# Designing a minibinder for an Acetobacter orientalis response regulator

The binder covers a surface where helix, strand and loop meet on its target, a response regulator transcription factor from Acetobacter orientalis. Nonpolar side chains lie there among charged residues and exposed backbone.

Target sequence: MFHKIPKEQNLIVILDDDKDVQFSLDSLLRSVVFTTLVFSSTDEFLTMPLPPQACCMLLDVKLGNVNGLDFLEEMAQRGLTLPVIIITGHGDIPMAVRGIKSGATDFLSKPYKDTVLLNAIADLLEKWRNNQESQEKKNKRLIITRR

Starting binder, a helical design of 73 residues: SGLEELERALLERFGAAYRRYRAARREAEARGLSPEEIEGFVEQPRFRFEVLLEAMRQSPEYARIAEEILEAQ

In silico complex, binder last:
């Protein structure tokens, strides 16, 4: 149930090089209350400052020739604070473990149902907002999963 | 110390994931789902639990704790 998402925090970043996946995710997320910002590559993402409305990133581990986890590790070192849900191939435990250690907030294995994805986003946003309200500003805060 | 904080958060996440997996399995059984339907119903909670278990097994501080928790099952 997403009808209470403030529009100042309703932008989902999608980083996936598969055009059909991009379209399906965009359509699904816009059908509830979100807007989306879609990137086909890490280079494309890195050339654009994130809007302040960005609240979550959906990160595919396989981005053509680029490993999405290498990218996640780099972004964590740069202090990116955007919560990340990594999306892995079916049952790919080693990749998901690496994602956790690199700071991903959550992880899903393909295939997943739309409701599972939406619930993961909802859980992430609830935890992220609670953490923001109770937490002093931390210098150099990284984009890392929450516990 | 930053690594140690990450490992402590890992232990908390593992406990939560384990409880969520067990709760999902109980819910599926309460609904009368077949064994095949149960495995589909719990697939994502099980994946999360298994990922966190493996992450704990890779941590020197928590590997034995993870094994003890599993053996108590």
């Amino acid at each position: 149930m997403f009808h209470k998402i403030p529009k100042e925090q309703n932008l989902i970043v999608i980083l996936d090089d598969d055009k059909d996946v991009q379209f399906s995710l965009d359509s699904l997320l816009r059908s509830v209350v979100f807007t989306t910002l879609v990137f086909s590559s890490t280079d494309e993402f890195l050339t654009m400052p994130l809007p302040p409305q960005a609240c979550c990133m959906l990160l595919d581990v396989k981005l053509g020739n680029v490993n999405g986890l290498d990218f996640l590790e780099e972004m964590a070192q740069r202090g990116l604070t955007l919560p990340v849900i990594i999306i892995t191939g079916h049952g790919d435990i080693p990749m998901a473990v690496r994602g956790i250690k690199s700071g991903a907030t959550d992880f899903l294995s393909k295939p997943y149902k739309d409701t599972v994805l939406l619930n993961a986003i909802a859980d992430l946003l609830e935890k992220w907002r609670n953490n923001q309200e109770s937490q002093e500003k931390k210098n150099k805060r990284l984009i890392i999963t929450r516990r | 110390s930053g690594l140690e904080e990450l490992e402590r958060a890992l232990l908390e996440r593992f406990g939560a994931a384990y409880r969520r997996y067990r709760a999902a399995r109980r819910e599926a059984e309460a609904r009368g789902l077949s064994p095949e339907e149960i495995e589909g119903f719990v697939e994502q909670p099980r994946f999360r639990f298994e990922v966190l278990l493996e992450a704990m097994r890779q941590s020197p501080e928590y590997a034995r704790i993870a094994e003890e928790i599993l053996e108590a099952q």

All structures and outcomes here are computed predictions, with no laboratory measurement behind them. Each mutant alters the binder's running best and is compared with it.

## Mutant 1: F47Y

Problem: Does predicted binding get better or worse with F47Y?

Solution: Most likely neither, so the starting design stays. F47, on binder helix 2, nestles among target G91, D92, I93, A96 and F107 to S109. Tyrosine adds hydrogen bonds to target T88 and the D92 backbone but loses A96. The new bonds may only repay the cost of removing its hydroxyl from water.

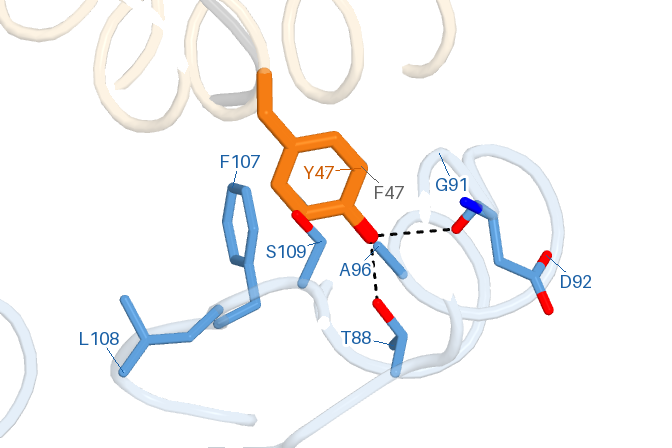
F47Y, with the old side chain gray, the new one orange, and target residues including T88, D92 and F107 blue. In every panel, a dashed line is a polar contact in that particular model; some don't hold up in repeat predictions, and the text doesn't count them.

## Mutant 2: Q44M

Problem: For Q44M, indicate the direction of any change in binding.

Solution: No change is predicted, and Q44 stays. On helix 2, methionine trades glutamine's hydrogen bond to the target S109 backbone for packing against L108 and S109, while retaining V116. The exchange appears even.

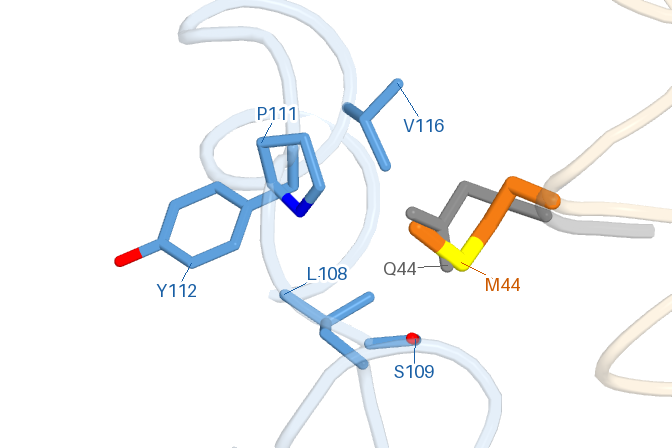
Q44M beside target L108, S109 and V116.

## Mutant 3: L10N

Problem: Choose one label for L10N: beneficial, detrimental or neutral.

Solution: Beneficial, by prediction, making this the running best. Leucine on helix 1 only grazes target I100, whereas asparagine's amide hydrogen-bonds to its backbone. That bond may seat the binder more closely, since binder L6 now meets target K101 and binder A55 meets target I100.

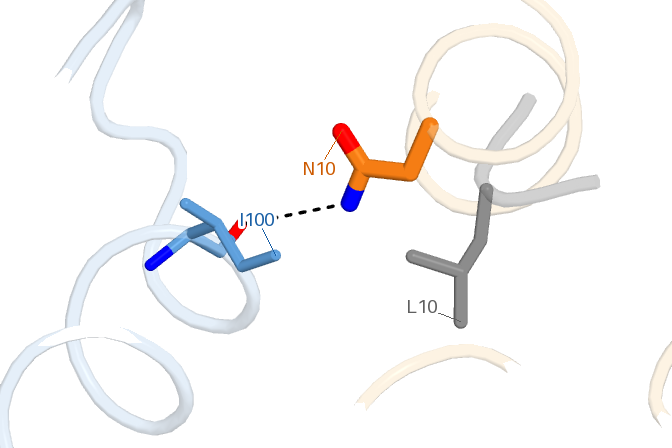
L10N beside target I100.

## Mutant 4: R48F

Problem: Consider R48F. Does it raise, lower or preserve binding?

Solution: It lowers predicted binding sharply and is dropped. R48 on helix 2 forms a salt bridge with target D106 and rests against F107. Phenylalanine keeps the F107 contact but has no charge. Binder R13 picks up a bridge to target D106, apparently a poor replacement.

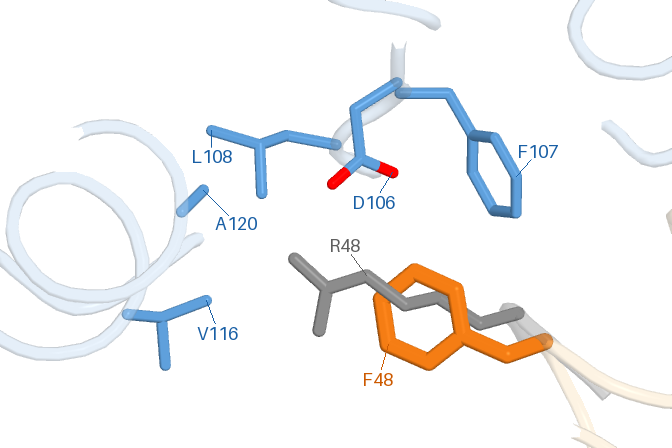
R48F beside target D106 and F107.

## Mutant 5: F47L

Problem: Is binding preserved with F47L?

Solution: No, it is predicted to fall greatly, so F47 stays. Leucine still reaches target I93 and F107 but loses G91, D92, A96, L108 and S109. Being nonpolar seems insufficient here without the breadth of an aromatic ring.

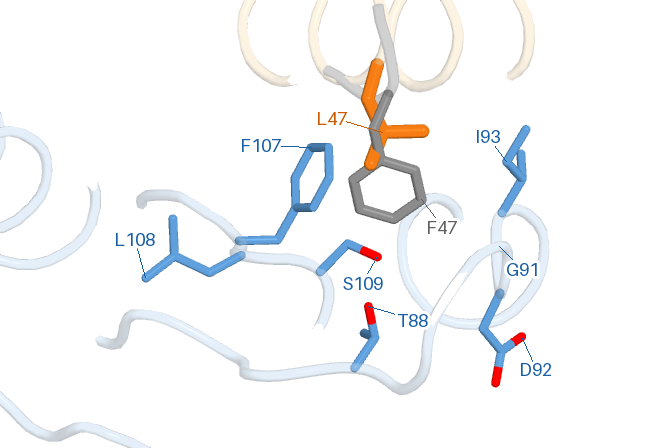
F47L among target G91, I93, F107 and S109.

## Mutant 6: E54Y

Problem: Can you tell whether predicted binding improves or worsens with E54Y?

Solution: It is predicted to worsen greatly, and the mutant is discarded. E54 on helix 2 lies against target I93 and V97, while tyrosine cannot be placed reliably. The ring may be too bulky, but no contacts establish the cause.

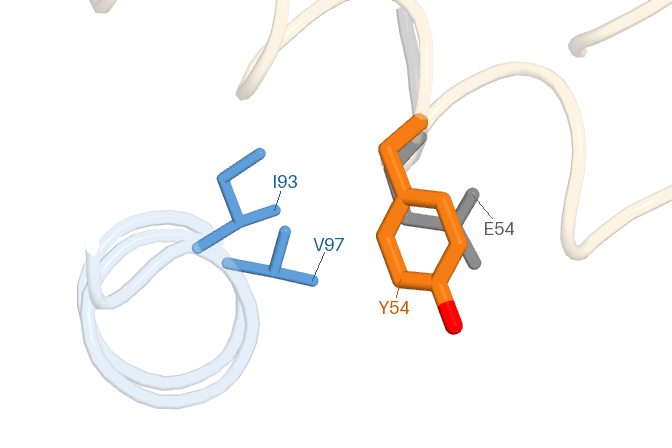
E54Y beside target I93 and V97.

## Mutant 7: Q58V

Problem: In which direction, if any, does Q58V move binding?

Solution: Steeply downward in the prediction, so Q58 stays. This helix 2 glutamine lies along target K101 and hydrogen-bonds to it. Valine, short and nonpolar, hardly reaches the lysine. Binder L6, F47 and A55 also lose contacts, suggesting wider loosening.

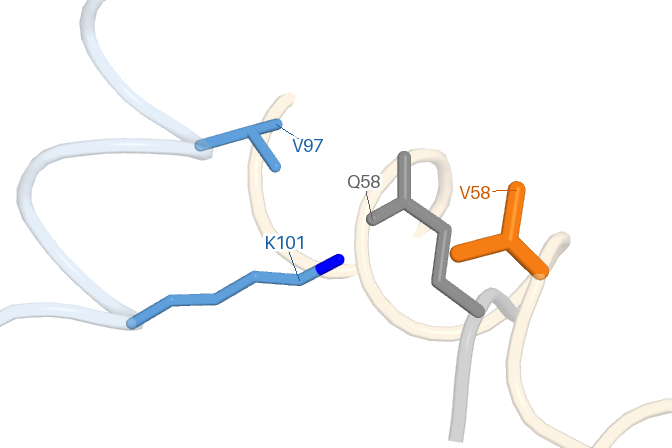
Q58V beside target V97 and K101.

## Mutant 8: N10W+F47K+E50G+V51T

Problem: Is N10W+F47K+E50G+V51T beneficial, detrimental or neutral?

Solution: It is predicted to be highly detrimental, and none of it is kept. The mutant has no dependable bound arrangement. It removes N10's hydrogen-bonding amide, puts charge and polarity where F47 and V51 met nonpolar target surface, and replaces the peripheral E50 with helix-weakening glycine. Their separate effects are unknown.

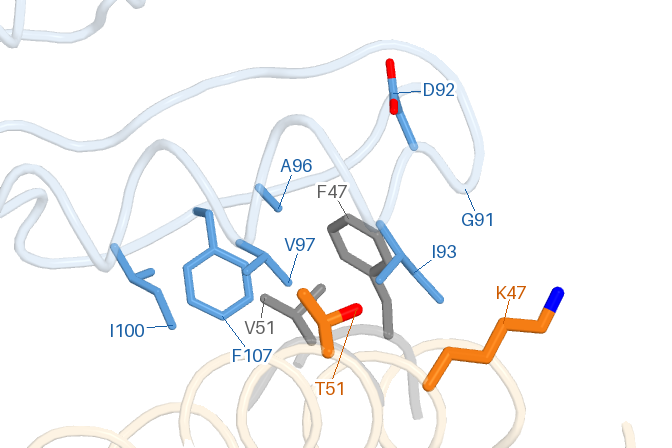
F47K+V51T laid onto the earlier design's pose, near target I93, A96, V97 and F107.

## Mutant 9: L6I

Problem: Consider L6I. Is binding raised, lowered or preserved?

Solution: Preserved, as modelled, and the running best is unchanged. On helix 1, isoleucine keeps leucine's contact with target K101 and adds G103. Binder Q58 loses its packing against that lysine, perhaps cancelling the gain.

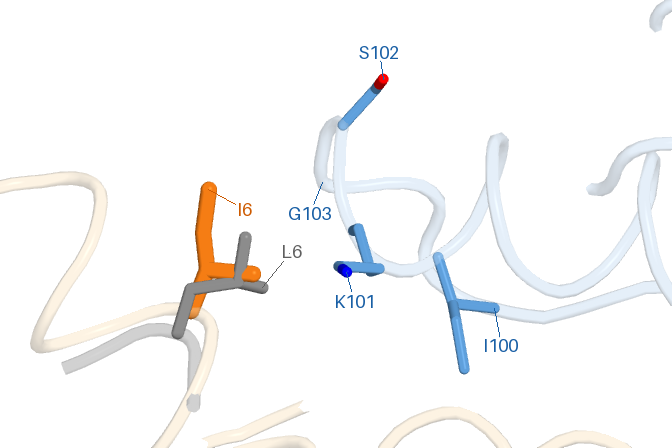
L6I beside target K101 and G103.

## Mutant 10: R13H+F47L+R48M+L52M

Problem: Is binding preserved with R13H+F47L+R48M+L52M?

Solution: No, predicted binding is much reduced, and the set is dropped. Previously, R13 on helix 1 bonded to the target backbone at A104 and T105, and L52 on helix 2 touched target I100 and F107. The new contacts are uncertain. F47L was damaging alone and R48M removes the salt bridge to target D106, so both are plausible contributors.

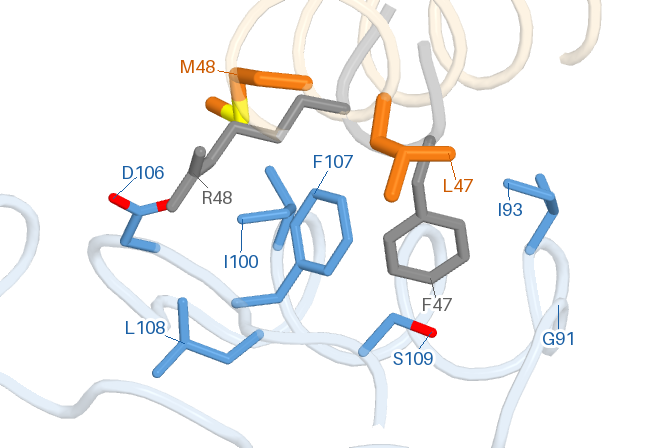
F47L+R48M near target I93, D106 and F107.

## Mutant 11: F47Y

Problem: With N10 now in the binder, does predicted binding get stronger or weaker with F47Y?

Solution: Neither, by prediction, so F47 remains. Tyrosine again bonds to target T88 and the D92 backbone while giving up A96. Extra hydrogen bonds need not bring a net gain.

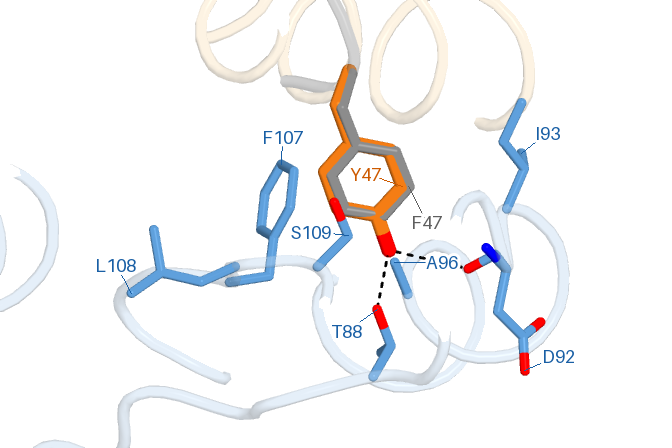
F47Y among target T88, D92, A96 and F107.

## Mutant 12: E43W+Q44E+F47Y+I65L

Problem: For E43W+Q44E+F47Y+I65L, indicate the direction of any change in binding.

Solution: Upward: predicted binding improves, and the whole set enters the running best. Where E43 on helix 2 only brushed target H90, tryptophan spreads over H90, G91 and S109. Binder E44 still touches target V116 but loses the bond to S109, and binder Y47 bonds to target T88 and D92. Position 65, on helix 3, has no lasting target contact before or after.

Binder R48 also gains a hydrogen bond to the target F107 backbone, while binder Q58 loses its bond to target K101. Tryptophan's added coverage could explain the gain, but no mutant isolates it.

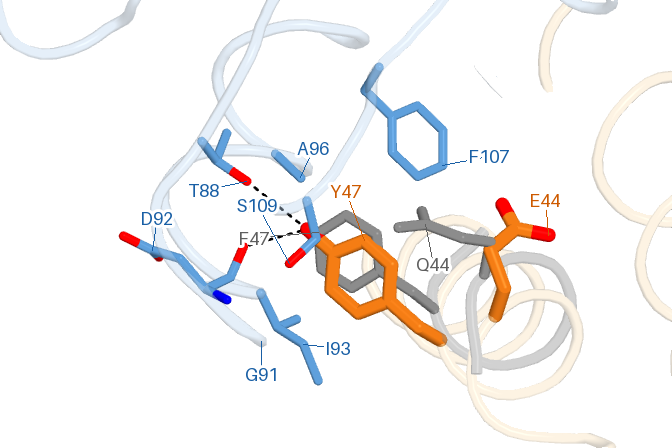
Q44E+F47Y near target T88, D92, F107 and S109.

## Mutant 13: V51S

Problem: Choose one label for V51S: beneficial, detrimental or neutral.

Solution: Strongly detrimental in the prediction, so V51 stays. This helix 2 valine fits among target I93, A96, V97 and F107. Serine has no reliable placement and is probably too small and polar for that greasy patch.

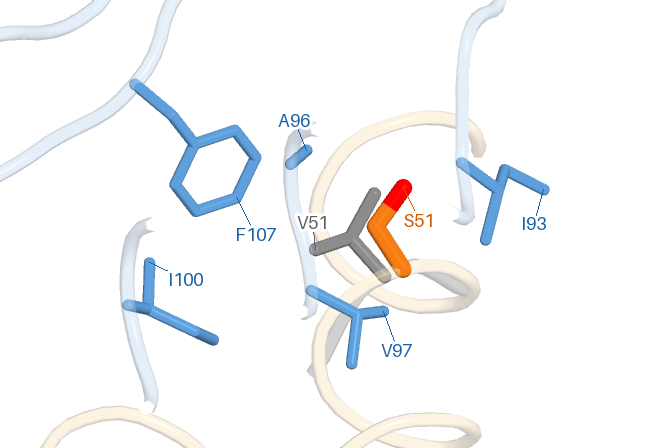
V51S laid onto the earlier design's pose, among target I93, A96, V97 and F107.

## Mutant 14: R48D

Problem: Does R48D raise, lower or preserve binding?

Solution: It greatly lowers expected binding and is rejected. Arginine's salt bridge to target D106 and backbone bond to F107 give way to an uncertain arrangement. Aspartate may repel D106, though R48F suggests that losing arginine is costly even without repulsion.

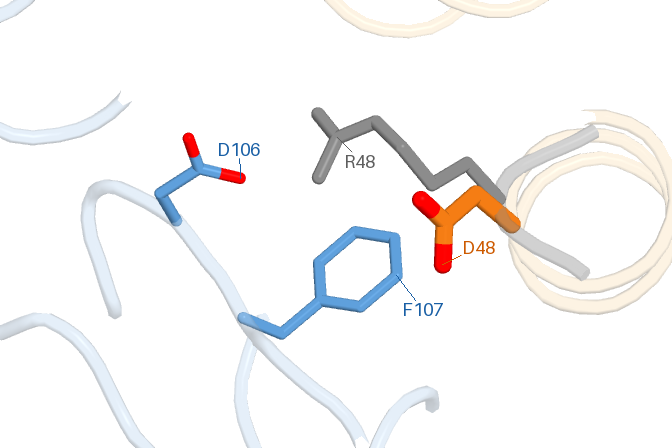
R48D laid onto the earlier design's pose, beside target D106 and F107.

## Mutant 15: L6I

Problem: Is binding preserved when L6I is made in the current running best?

Solution: Preserved and improved, by prediction, so I6 is carried forward. Both side chains touch target K101 and G103. Binder N10 gains packing with target I100 and binder E54 with target I93, while binder E44 eases off target V116. A subtle repositioning may help, but the contacts do not clearly explain why this substitution was neutral earlier.

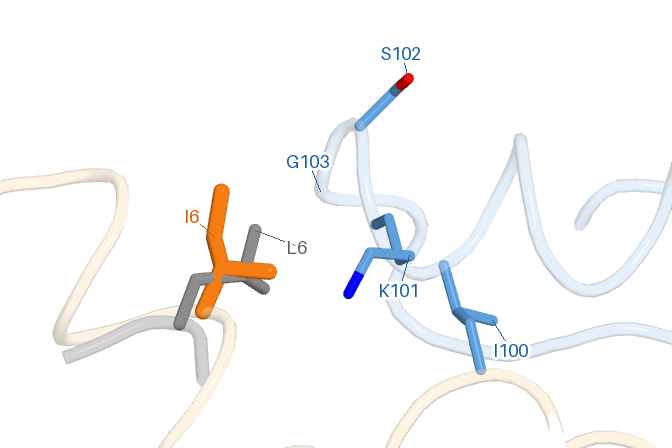
L6I beside target I100, K101 and G103.

## Mutant 16: N10I+E44I+E50W+A55Y

Problem: Does predicted binding get better or worse with N10I+E44I+E50W+A55Y?

Solution: Much worse, as computed, so the running best stands. The mutant cannot be positioned with confidence. N10I removes the amide that bonds to target I100, and A55Y may crowd a spot where helix 2 sits close against target I100 and K101. Binder E44 and E50 made only glancing contact, but no single substitution can be blamed or cleared.

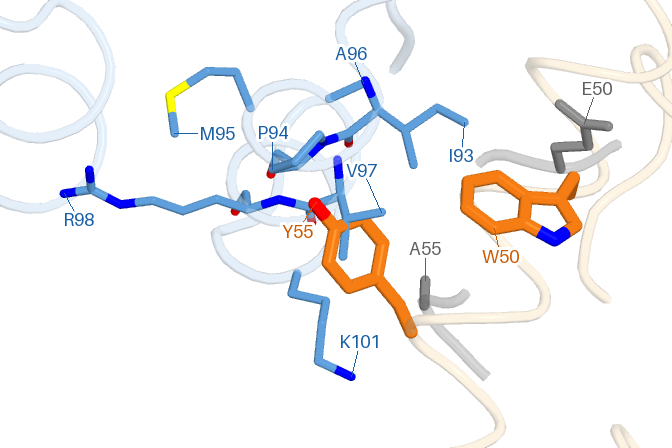
E50W+A55Y laid onto the earlier design's pose, near target I93, V97 and K101.

## The final design

The overall best is mutant 15, which carries L6I+L10N+E43W+Q44E+F47Y+I65L. Its interface is modelled confidently, and it is predicted to bind far better than the start.

Final sequence: SGLEEIERANLERFGAAYRRYRAARREAEARGLSPEEIEGFVWEPRYRFEVLLEAMRQSPEYARLAEEILEAQ

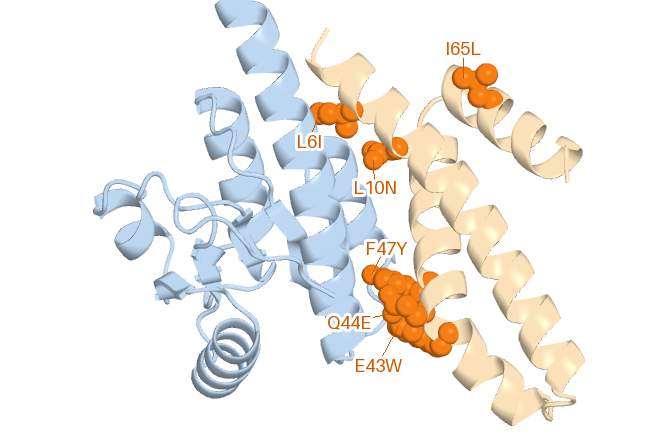
The final complex, with the target pale blue, the binder pale orange, and side chains that differ from the start as orange spheres.

## What this target wants from a binder

The predictions favor an interface carried by binder helix 2: phenylalanine or tyrosine at 47 between target I93 and F107, arginine at 48 facing target D106, and nonpolar valine at 51. Around this core they favor keeping binder E54 and Q58. Tryptophan at 43 and a small residue at 55 also look suitable, though that evidence comes only from combined substitutions.

On helix 1, they favor asparagine at 10 for the target I100 backbone and, depending on the rest of the binder, isoleucine at 6. Binder R13 supplies a further backbone bond, to target T105.

The predictions argue against trading the ring at 47 for leucine, removing the positive charge at 48, or placing a small polar residue at 51, a bulky ring at 54 or a short nonpolar side chain at 58.